Mutating a nanobody against a four helix bundle protein

The target, a four helix bundle protein from Gemmatimonadota: MLPPVAPYERLAAWRLSYRLVLGVYDATDDFPKHELYGLTSQARRAAFSVVANIAEGSAKRGGPEFRRYLDVALGSITELEVALLLARDRRYLTVESWTALERLRNHAGAVLWRLYQAISRHGHQKP

The starting nanobody (VHH): EVQLLESGGGLVQPGGSLRLSCAASGRTYGLSRMGWFRQAPGKGREFVATIKWITGKTYYGDSVKGRFTISRDNSKNTAYLQMNSLRAEDTAVYYCAAEDTLSRRGRDEKDFAYWGQGTQVTVSS

Predicted starting complex, target first:
């Protein structure tokens, strides 16, 4: 009856990253219009890159390929950190909003790192 | 397929306080906002308050500003409505609502996809 969930929806890293991208979109809606193609775009792109790379990597054959995509996702987590820090310092985000997003970003990053390690530990092989 | 479960309603004297809770379950990772609407007998649903789920930004109806406070605990997927300085006109069925799509202001009934069963709040002398 219910449609099947996509395989990546079972990954905690993906679910947390999806909440993160929604939060970034919500927060950046209030940024000044002159940032639309600047910081707004950069933050949204970094957040989307996390969730997209987890999903795309999970569809690849073999652990080495999955890890490569997870590596890109991990880099995007850090890129987002810089964007959110700048947004706070430019006062585009309140301290409360920045704190909520940073907590979620840290959590998503930690779970993503553990996923990366788990794939490495199992020595996944291509068919 | 988010389920919302309200609690905390009841009978209270004018000037009193109540705290409503709304626990969300199911595919909650897609939620963008949660909020409260109310419906008094013979009237349409009235916007009370909403909160952006991740950032915690809040919005209030004019009739409740300064008296009601909405908050949330993301770890428990629960929203709260603290109602202070209650008046007879606050008597209504209170409905929790949730939205899982892109933001609008979230003040219109049509913007919310999921609804709780309602909990009665009665303020009488």
């Amino acid at each position: 009856m219910l449609p099947p969930v996509a395989p990546y929806e079972r990954l905690a890293a993906w679910r947390l990253s999806y909440r993160l991208v929604l939060g970034v979109y919500d927060a950046t809606d209030d940024f000044p219009k002159h940032e639309l193609y600047g910081l707004t775009s950069q933050a949204r792109r970094a957040a989307f890159s996390v969730v997209a790379n987890i999903a795309e990597g999970s569809a690849k054959r073999g652990g080495p390929e999955f890890r490569r995509y997870l590596d890109v996702a991990l880099g995007s987590i850090t890129e987002l950190e810089v964007a959110l820090l700048l947004a706070r310092d430019r006062r585009y985000l309140t301290v409360e909003s920045w704190t909520a997003l940073e907590r979620l970003r840290n959590h998503a990053g930690a779970v993503l790192w553990r996923l990366y390690q788990a794939i490495s530990r199992h020595g996944h092989q291509k068919p | 397929e988010v389920q919302l479960l309200e609690s905390g309603g009841g009978l209270v004297q004018p000037g009193g306080s109540l705290r409503l809770s709304c626990a969300a379950s199911g595919r909650t990772y897609g939620l963008s906002r949660m909020g409260w609407f109310r419906q008094a007998p013979g009237k349409g649903r009235e916007f009370v308050a909403t909160i952006k789920w991740i950032t915690g930004k809040t919005y209030y109806g004019d009739s409740v500003k300064g008296r009601f406070t909405i908050s949330r605990d993301n770890s428990k997927n629960t929203a709260y409505l603290q109602m202070n300085s209650l008046r007879a006109e606050d008597t209504a069925v209170y409905y929790c609502a949730a939205e899982d799509t892109l933001s609008r202001r979230g003040r219109d009934e049509k913007d919310f996809a999921y609804w709780g069963q309602g909990t009665q709040v009665t303020v009488s002398s």

The site is mostly helical, taking in target residues from Glu9 to Asp30 and from Ser97 to Leu104. Numbering is sequential along each chain and follows no antibody scheme. Every structure and binding effect described here is computed rather than measured. Each variant is made from, and compared with, the best design so far, called the reference, and all mutations are in the binder.

1. Methionine in place of Thr28, lysine in place of Tyr29 and histidine in place of Ile54 together rank worse than the start. In the reference, CDR1's Thr28 hydrogen bonds to target Arg19, while Tyr29 hydrogen bonds to target Glu9 and lies against Trp14, Arg15 and Tyr18. Ile54, in CDR2, covers target Gly23 and Leu104. The variant cannot be placed reliably; polar groups may suit these packing sites poorly, but no single mutation can be blamed.

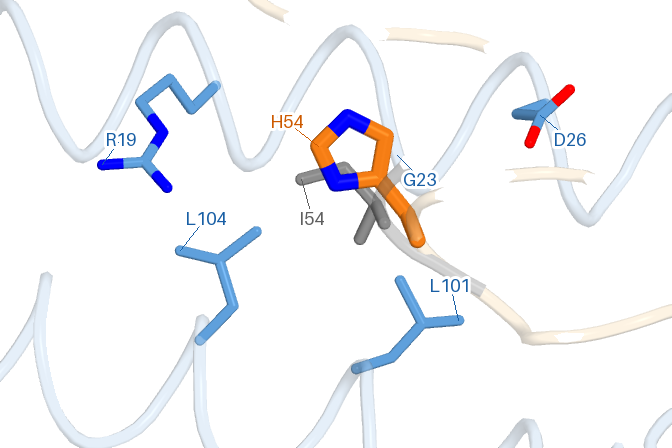
Histidine in place of Ile54, with the old side chain gray, the new one orange and target residues, including Gly23 and Leu104, blue. Throughout, dashed lines are the polar contacts of just the one model drawn; a bond that most other predictions lack is treated as absent in the text.

2. Proline in place of Leu102, in CDR3, is predicted to be harmless but no improvement, so it is not kept. Neither residue makes a lasting contact with the target, and the loop appears to accept proline's restricted backbone.

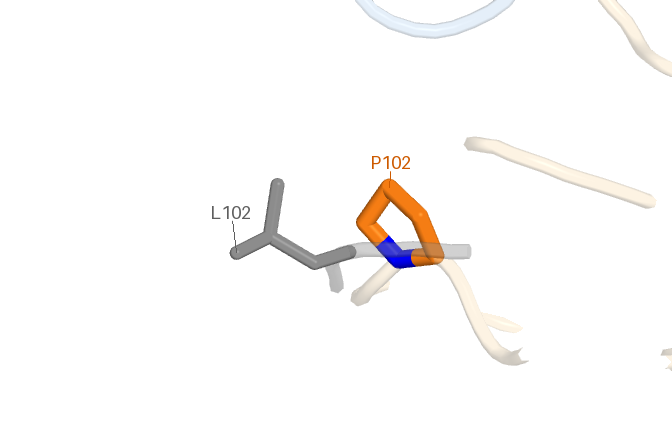
Proline in place of Leu102, with no target residue near enough to draw.

3. With lysine in place of Arg27, in CDR1, the design scores below the reference. Arg27 only grazes target Glu9, and the lysine variant has no dependable pose, so the contacts explain little. Both residues are positive, which suggests that arginine's reach or its flat guanidinium group matters beyond charge.

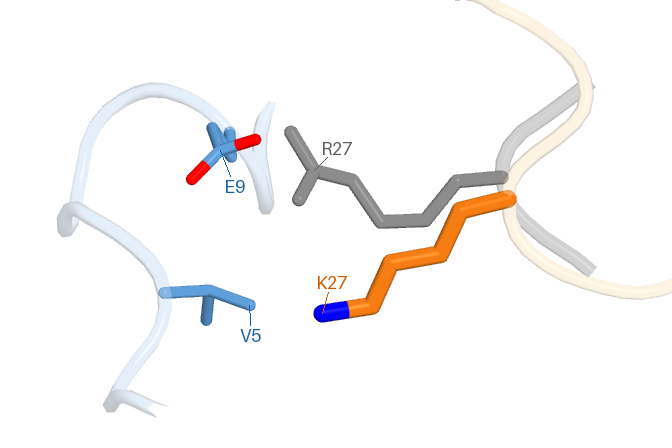
Lysine in place of Arg27, overlaid on the reference pose near target Val5 and Glu9.

4. Histidine in place of Tyr29 is predicted to destabilize the complex. Tyrosine fits against target Trp14, Arg15 and Tyr18 and reaches Glu9 with its hydroxyl, whereas the variant's placement is uncertain. A smaller, more polar ring may cover that patch less well.

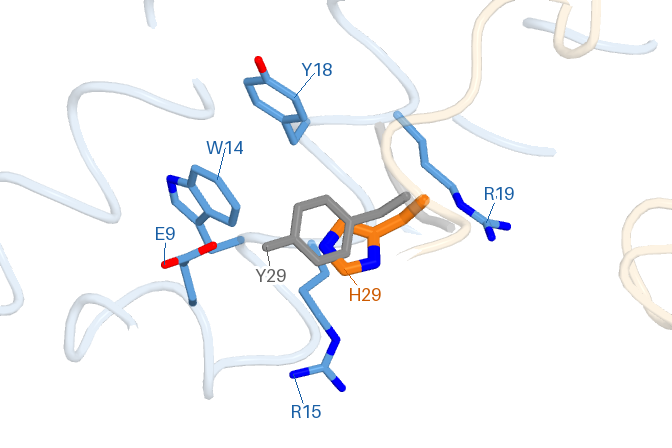
Histidine in place of Tyr29, overlaid on the reference pose beside target Glu9, Trp14, Arg15 and Tyr18.

5. Glutamine in place of Thr55, in CDR2, ranks worse. Threonine rests against target Ser97, and no clear binding arrangement emerges with glutamine. The longer, more flexible side chain may be hard to accommodate so close to the helix.

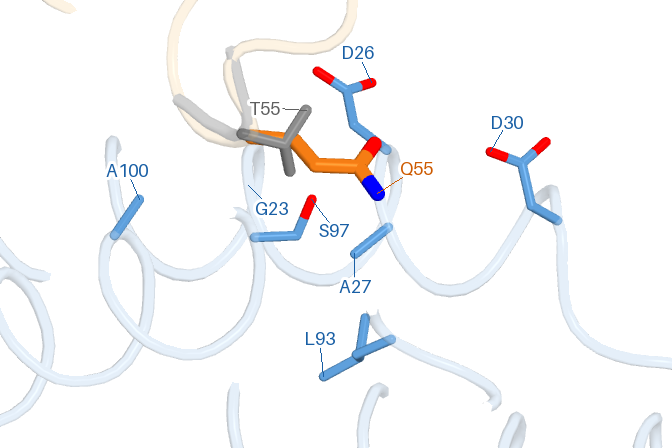
Glutamine in place of Thr55, overlaid on the reference pose near target Asp26, Ala27 and Ser97.

6. Leucine in place of Ile54 is predicted to be damaging. Isoleucine sits over target Gly23 and Leu104, while leucine's contacts cannot be assigned with confidence. The two have the same size and similar hydrophobicity, so shape is the likely issue: branching next to the backbone may better fit the hollow that a glycine leaves on a helix.

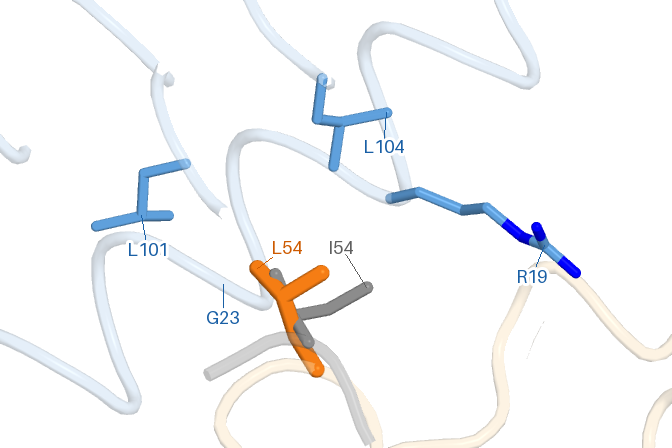
Leucine in place of Ile54, facing target Gly23, Leu101 and Leu104.

7. Phenylalanine in place of Tyr29, valine in place of Ile54 and proline in place of Leu102 are together predicted to stabilize the complex, and this variant becomes the reference. Phe29 gives up the hydrogen bond to target Glu9 but presses against it, along with Trp14, Arg15 and Tyr18. Val54, also branched next to the backbone, keeps target Gly23 and Leu104 and adds Leu101. Pro102 has no persistent contact and is neutral alone, so the gain probably involves one or both of the other mutations.

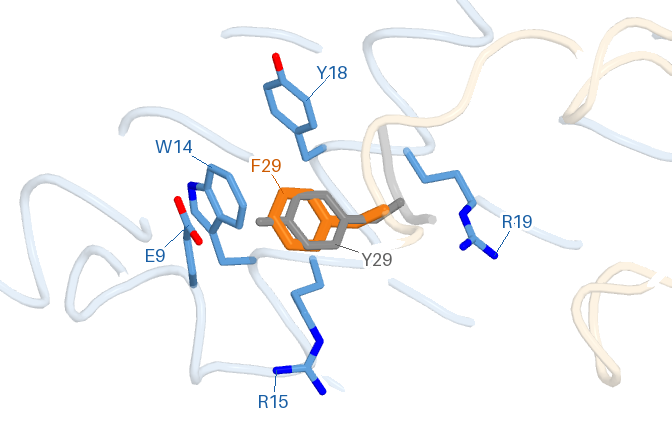
Phenylalanine in place of Tyr29, among target Glu9, Trp14, Arg15 and Tyr18.

8. Glycine in place of Arg104, in CDR3, ranks about level with the reference and is not carried forward. Neither residue engages the target consistently, which may be why removing a large, charged side chain matters so little.

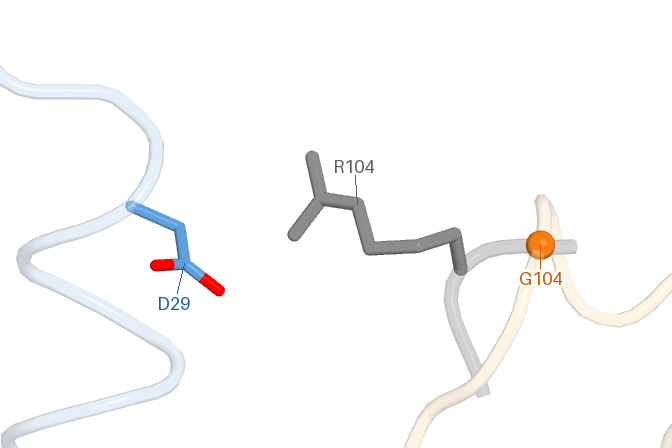
Glycine in place of Arg104, near target Asp29.

9. A variant with asparagine in place of Arg27, histidine in place of Val54 and valine in place of Thr55 scores far below the reference. Arg27 now forms a salt bridge with target Glu9 in the reference, which neutral asparagine cannot reproduce. Histidine would bring bulk and polarity to target Gly23, Leu101 and Leu104, and valine removes a hydroxyl beside target Ser97. Any of these could contribute, and the pose is too uncertain to say more.

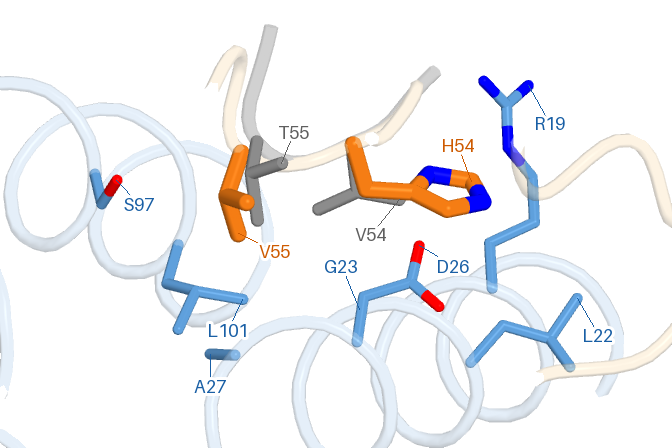
Histidine in place of Val54 and valine in place of Thr55, near target Gly23, Asp26, Ser97 and Leu101.

10. Combining lysine in place of Arg27, leucine in place of Phe29 and tyrosine in place of Arg104 is predicted to be very harmful. The variant, which finds no convincing pose, replaces both the arginine paired with target Glu9 and the ring lying against target Trp14, Arg15 and Tyr18. Those CDR1 changes are the likelier causes, since Lys27 also ranks worse alone and Arg104 has no regular partner.

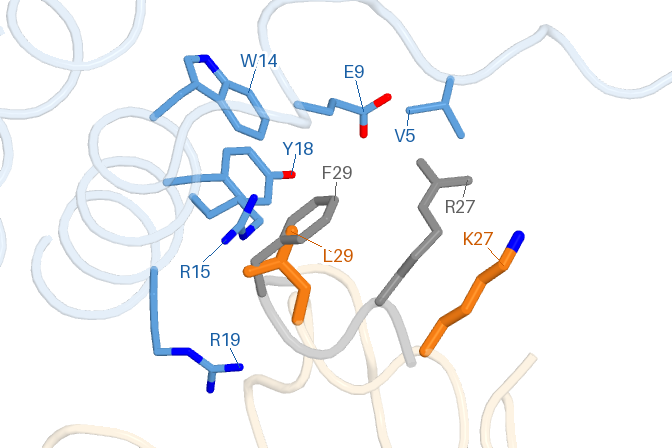
Leucine in place of Phe29 and lysine in place of Arg27, with target Glu9, Trp14, Arg15 and Tyr18.

11. Threonine in place of Arg27 ranks far worse. Threonine is short and uncharged, so it cannot keep the salt bridge to target Glu9, and the binder's position becomes uncertain. This single mutation strengthens the case that arginine helps anchor CDR1.

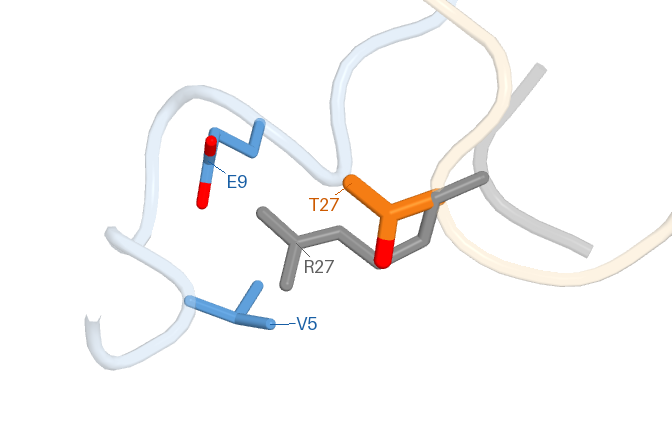
Threonine in place of Arg27, near target Val5 and Glu9.

12. Glycine in place of Thr101, in CDR3, is predicted to be helpful and joins the reference. Threonine has no sustained contact and glycine merely brushes target Leu22, but binder Ser103 gains a backbone hydrogen bond to target Asp26. The benefit is probably indirect, with glycine's small size and backbone freedom letting the loop settle against the helix.

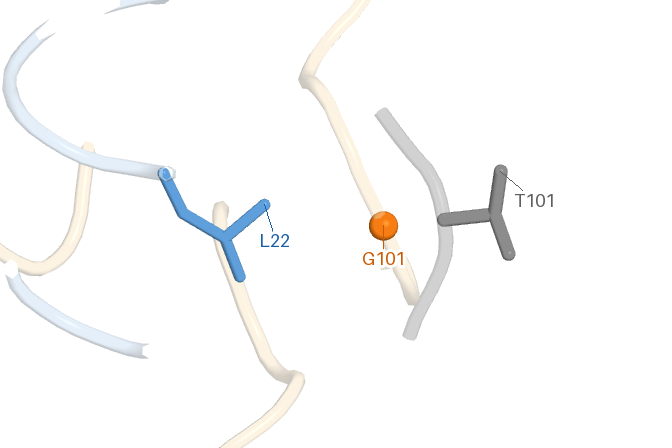
Glycine in place of Thr101, beside target Leu22.

13. Serine in place of Thr28, alanine in place of Val54 and glycine in place of Pro102 are predicted to destabilize the complex greatly. The hydrogen bond from position 28 to target Arg19 dwindles to a glancing contact, and Ala54 keeps target Gly23 but loses Leu101 and Leu104. Pro102 by now leans on target Leu22, which glycine does not, and binder Ser103 loses its hydrogen bond. New contacts from binder Trp53 to target Arg19 and binder Thr55 to target Leu101 apparently cannot make up for trimming all three side chains.

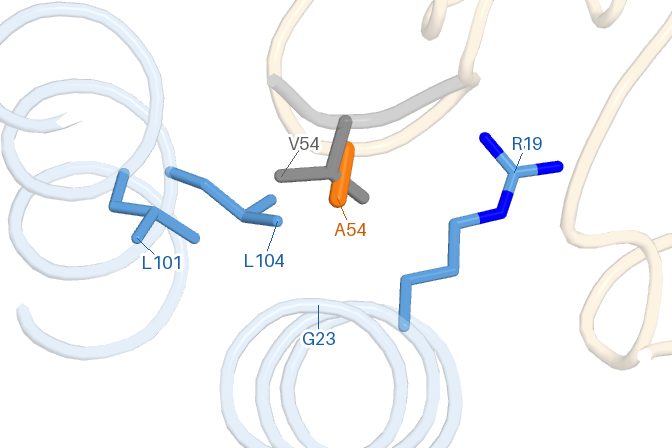
Alanine in place of Val54, facing target Gly23, Leu101 and Leu104.

14. With methionine in place of Lys52, in CDR2, the variant scores above the reference and replaces it. Lys52, initially hydrogen bonded to the backbone of target Asp26, hardly reaches that residue in the reference, whereas methionine nestles against it. Binder Ser103 loses its bond to Asp26, but binder Arg105 gains a salt bridge to that aspartate and a hydrogen bond to its backbone. Removing a poorly engaged positive charge may let a better placed one approach.

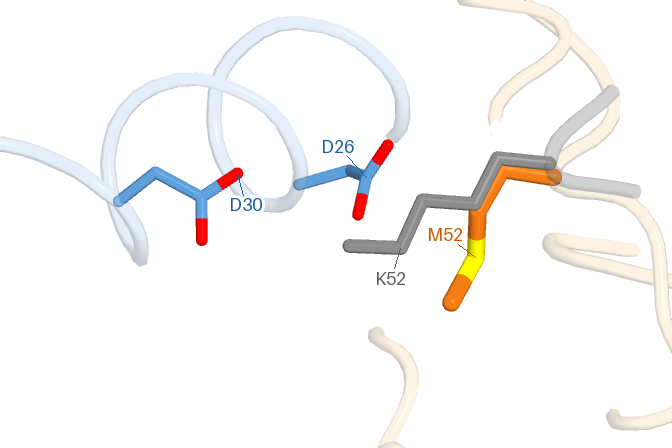
Methionine in place of Lys52, near target Asp26 and Asp30.

15. Isoleucine in place of Gly30, in CDR1, is predicted to be advantageous and is kept. Glycine only skims target Tyr18 and Leu22, while isoleucine lies against Tyr18, and binder Pro102 gains contact with target Tyr25. The added hydrophobic bulk probably fills space that glycine leaves empty.

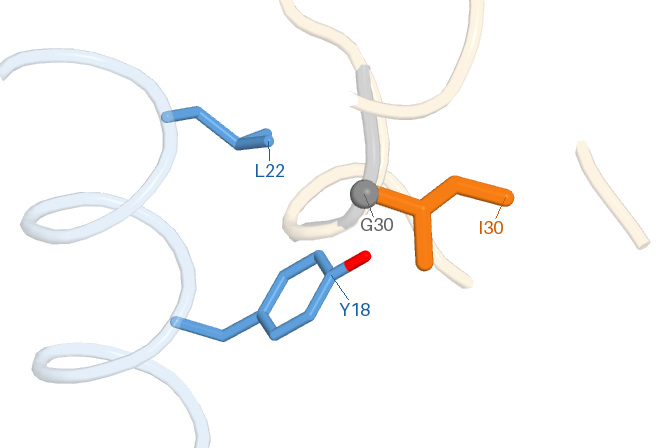
Isoleucine in place of Gly30, beside target Tyr18 and Leu22.

16. Tyrosine in place of Phe29, valine in place of Ile30 and alanine in place of Gly101 together rank far worse. Tyr29 recovers the hydrogen bond to target Glu9 but loses its packing against Tyr18 and Arg19. Val30 makes only marginal contact with target Tyr18 and Leu22, and Ala101 has no stable partner. In CDR3, Pro102 leaves target Tyr25 and Arg105 releases target Asp26. The restored hydrogen bond and a new contact from binder Trp53 to target Arg19 seem too little to offset these losses, which cannot be traced to one mutation.

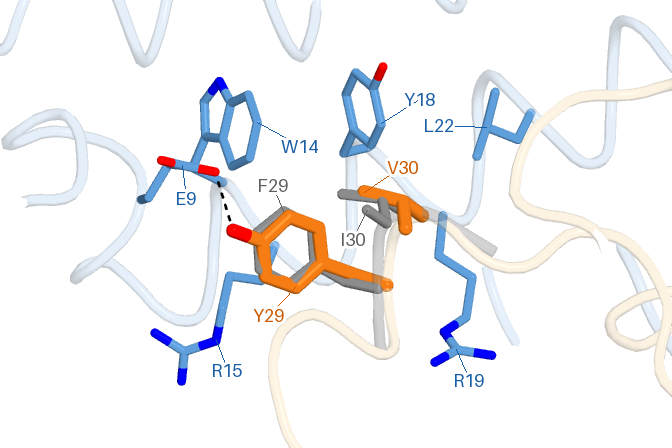
Tyrosine in place of Phe29 and valine in place of Ile30, with target Glu9, Tyr18, Arg19 and Leu22.

The best design is variant 15, which carries Phe29, Ile30, Met52, Val54, Gly101 and Pro102. It ranks far better than the start, and its interface is predicted with confidence.

Its sequence: EVQLLESGGGLVQPGGSLRLSCAASGRTFILSRMGWFRQAPGKGREFVATIMWVTGKTYYGDSVKGRFTISRDNSKNTAYLQMNSLRAEDTAVYYCAAEDGPSRRGRDEKDFAYWGQGTQVTVSS

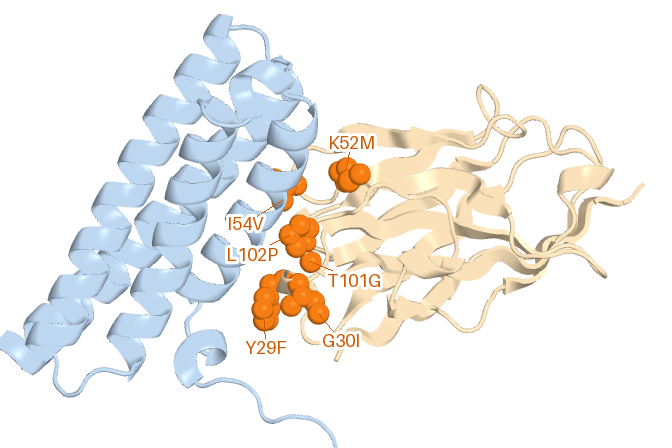
The final complex, with the target pale blue, the binder pale orange and side chains that differ from the start as orange spheres.

In CDR1, the predictions favor arginine at 27 to pair with target Glu9, a six-membered aromatic ring at 29 against target Trp14, Arg15, Tyr18 and Arg19, and hydrophobic isoleucine at 30 on Tyr18. Binder Thr28 and framework Asn77 supply hydrogen bonds to target Arg19.

In CDR2, they favor methionine at 52 against target Asp26, a compact beta-branched hydrophobic residue at 54 over target Gly23 and Leu104, and threonine at 55, which touches target Ser97 and hydrogen bonds to Asp26. Binder Lys57 and CDR3's Arg105 form salt bridges with target Asp26 and Asp30. CDR3 scores best with glycine at 101, which seems to help Pro102 reach target Leu22 and Tyr25, while the side chain of binder Arg104 appears dispensable.

The predictions argue against replacing binder Arg27, even with lysine, and against histidine at 29, leucine at 54 or glutamine at 55. They also disfavor shrinking several contacting side chains at once. At this site, matching a residue's charge or hydrophobicity appears insufficient unless its shape also fits.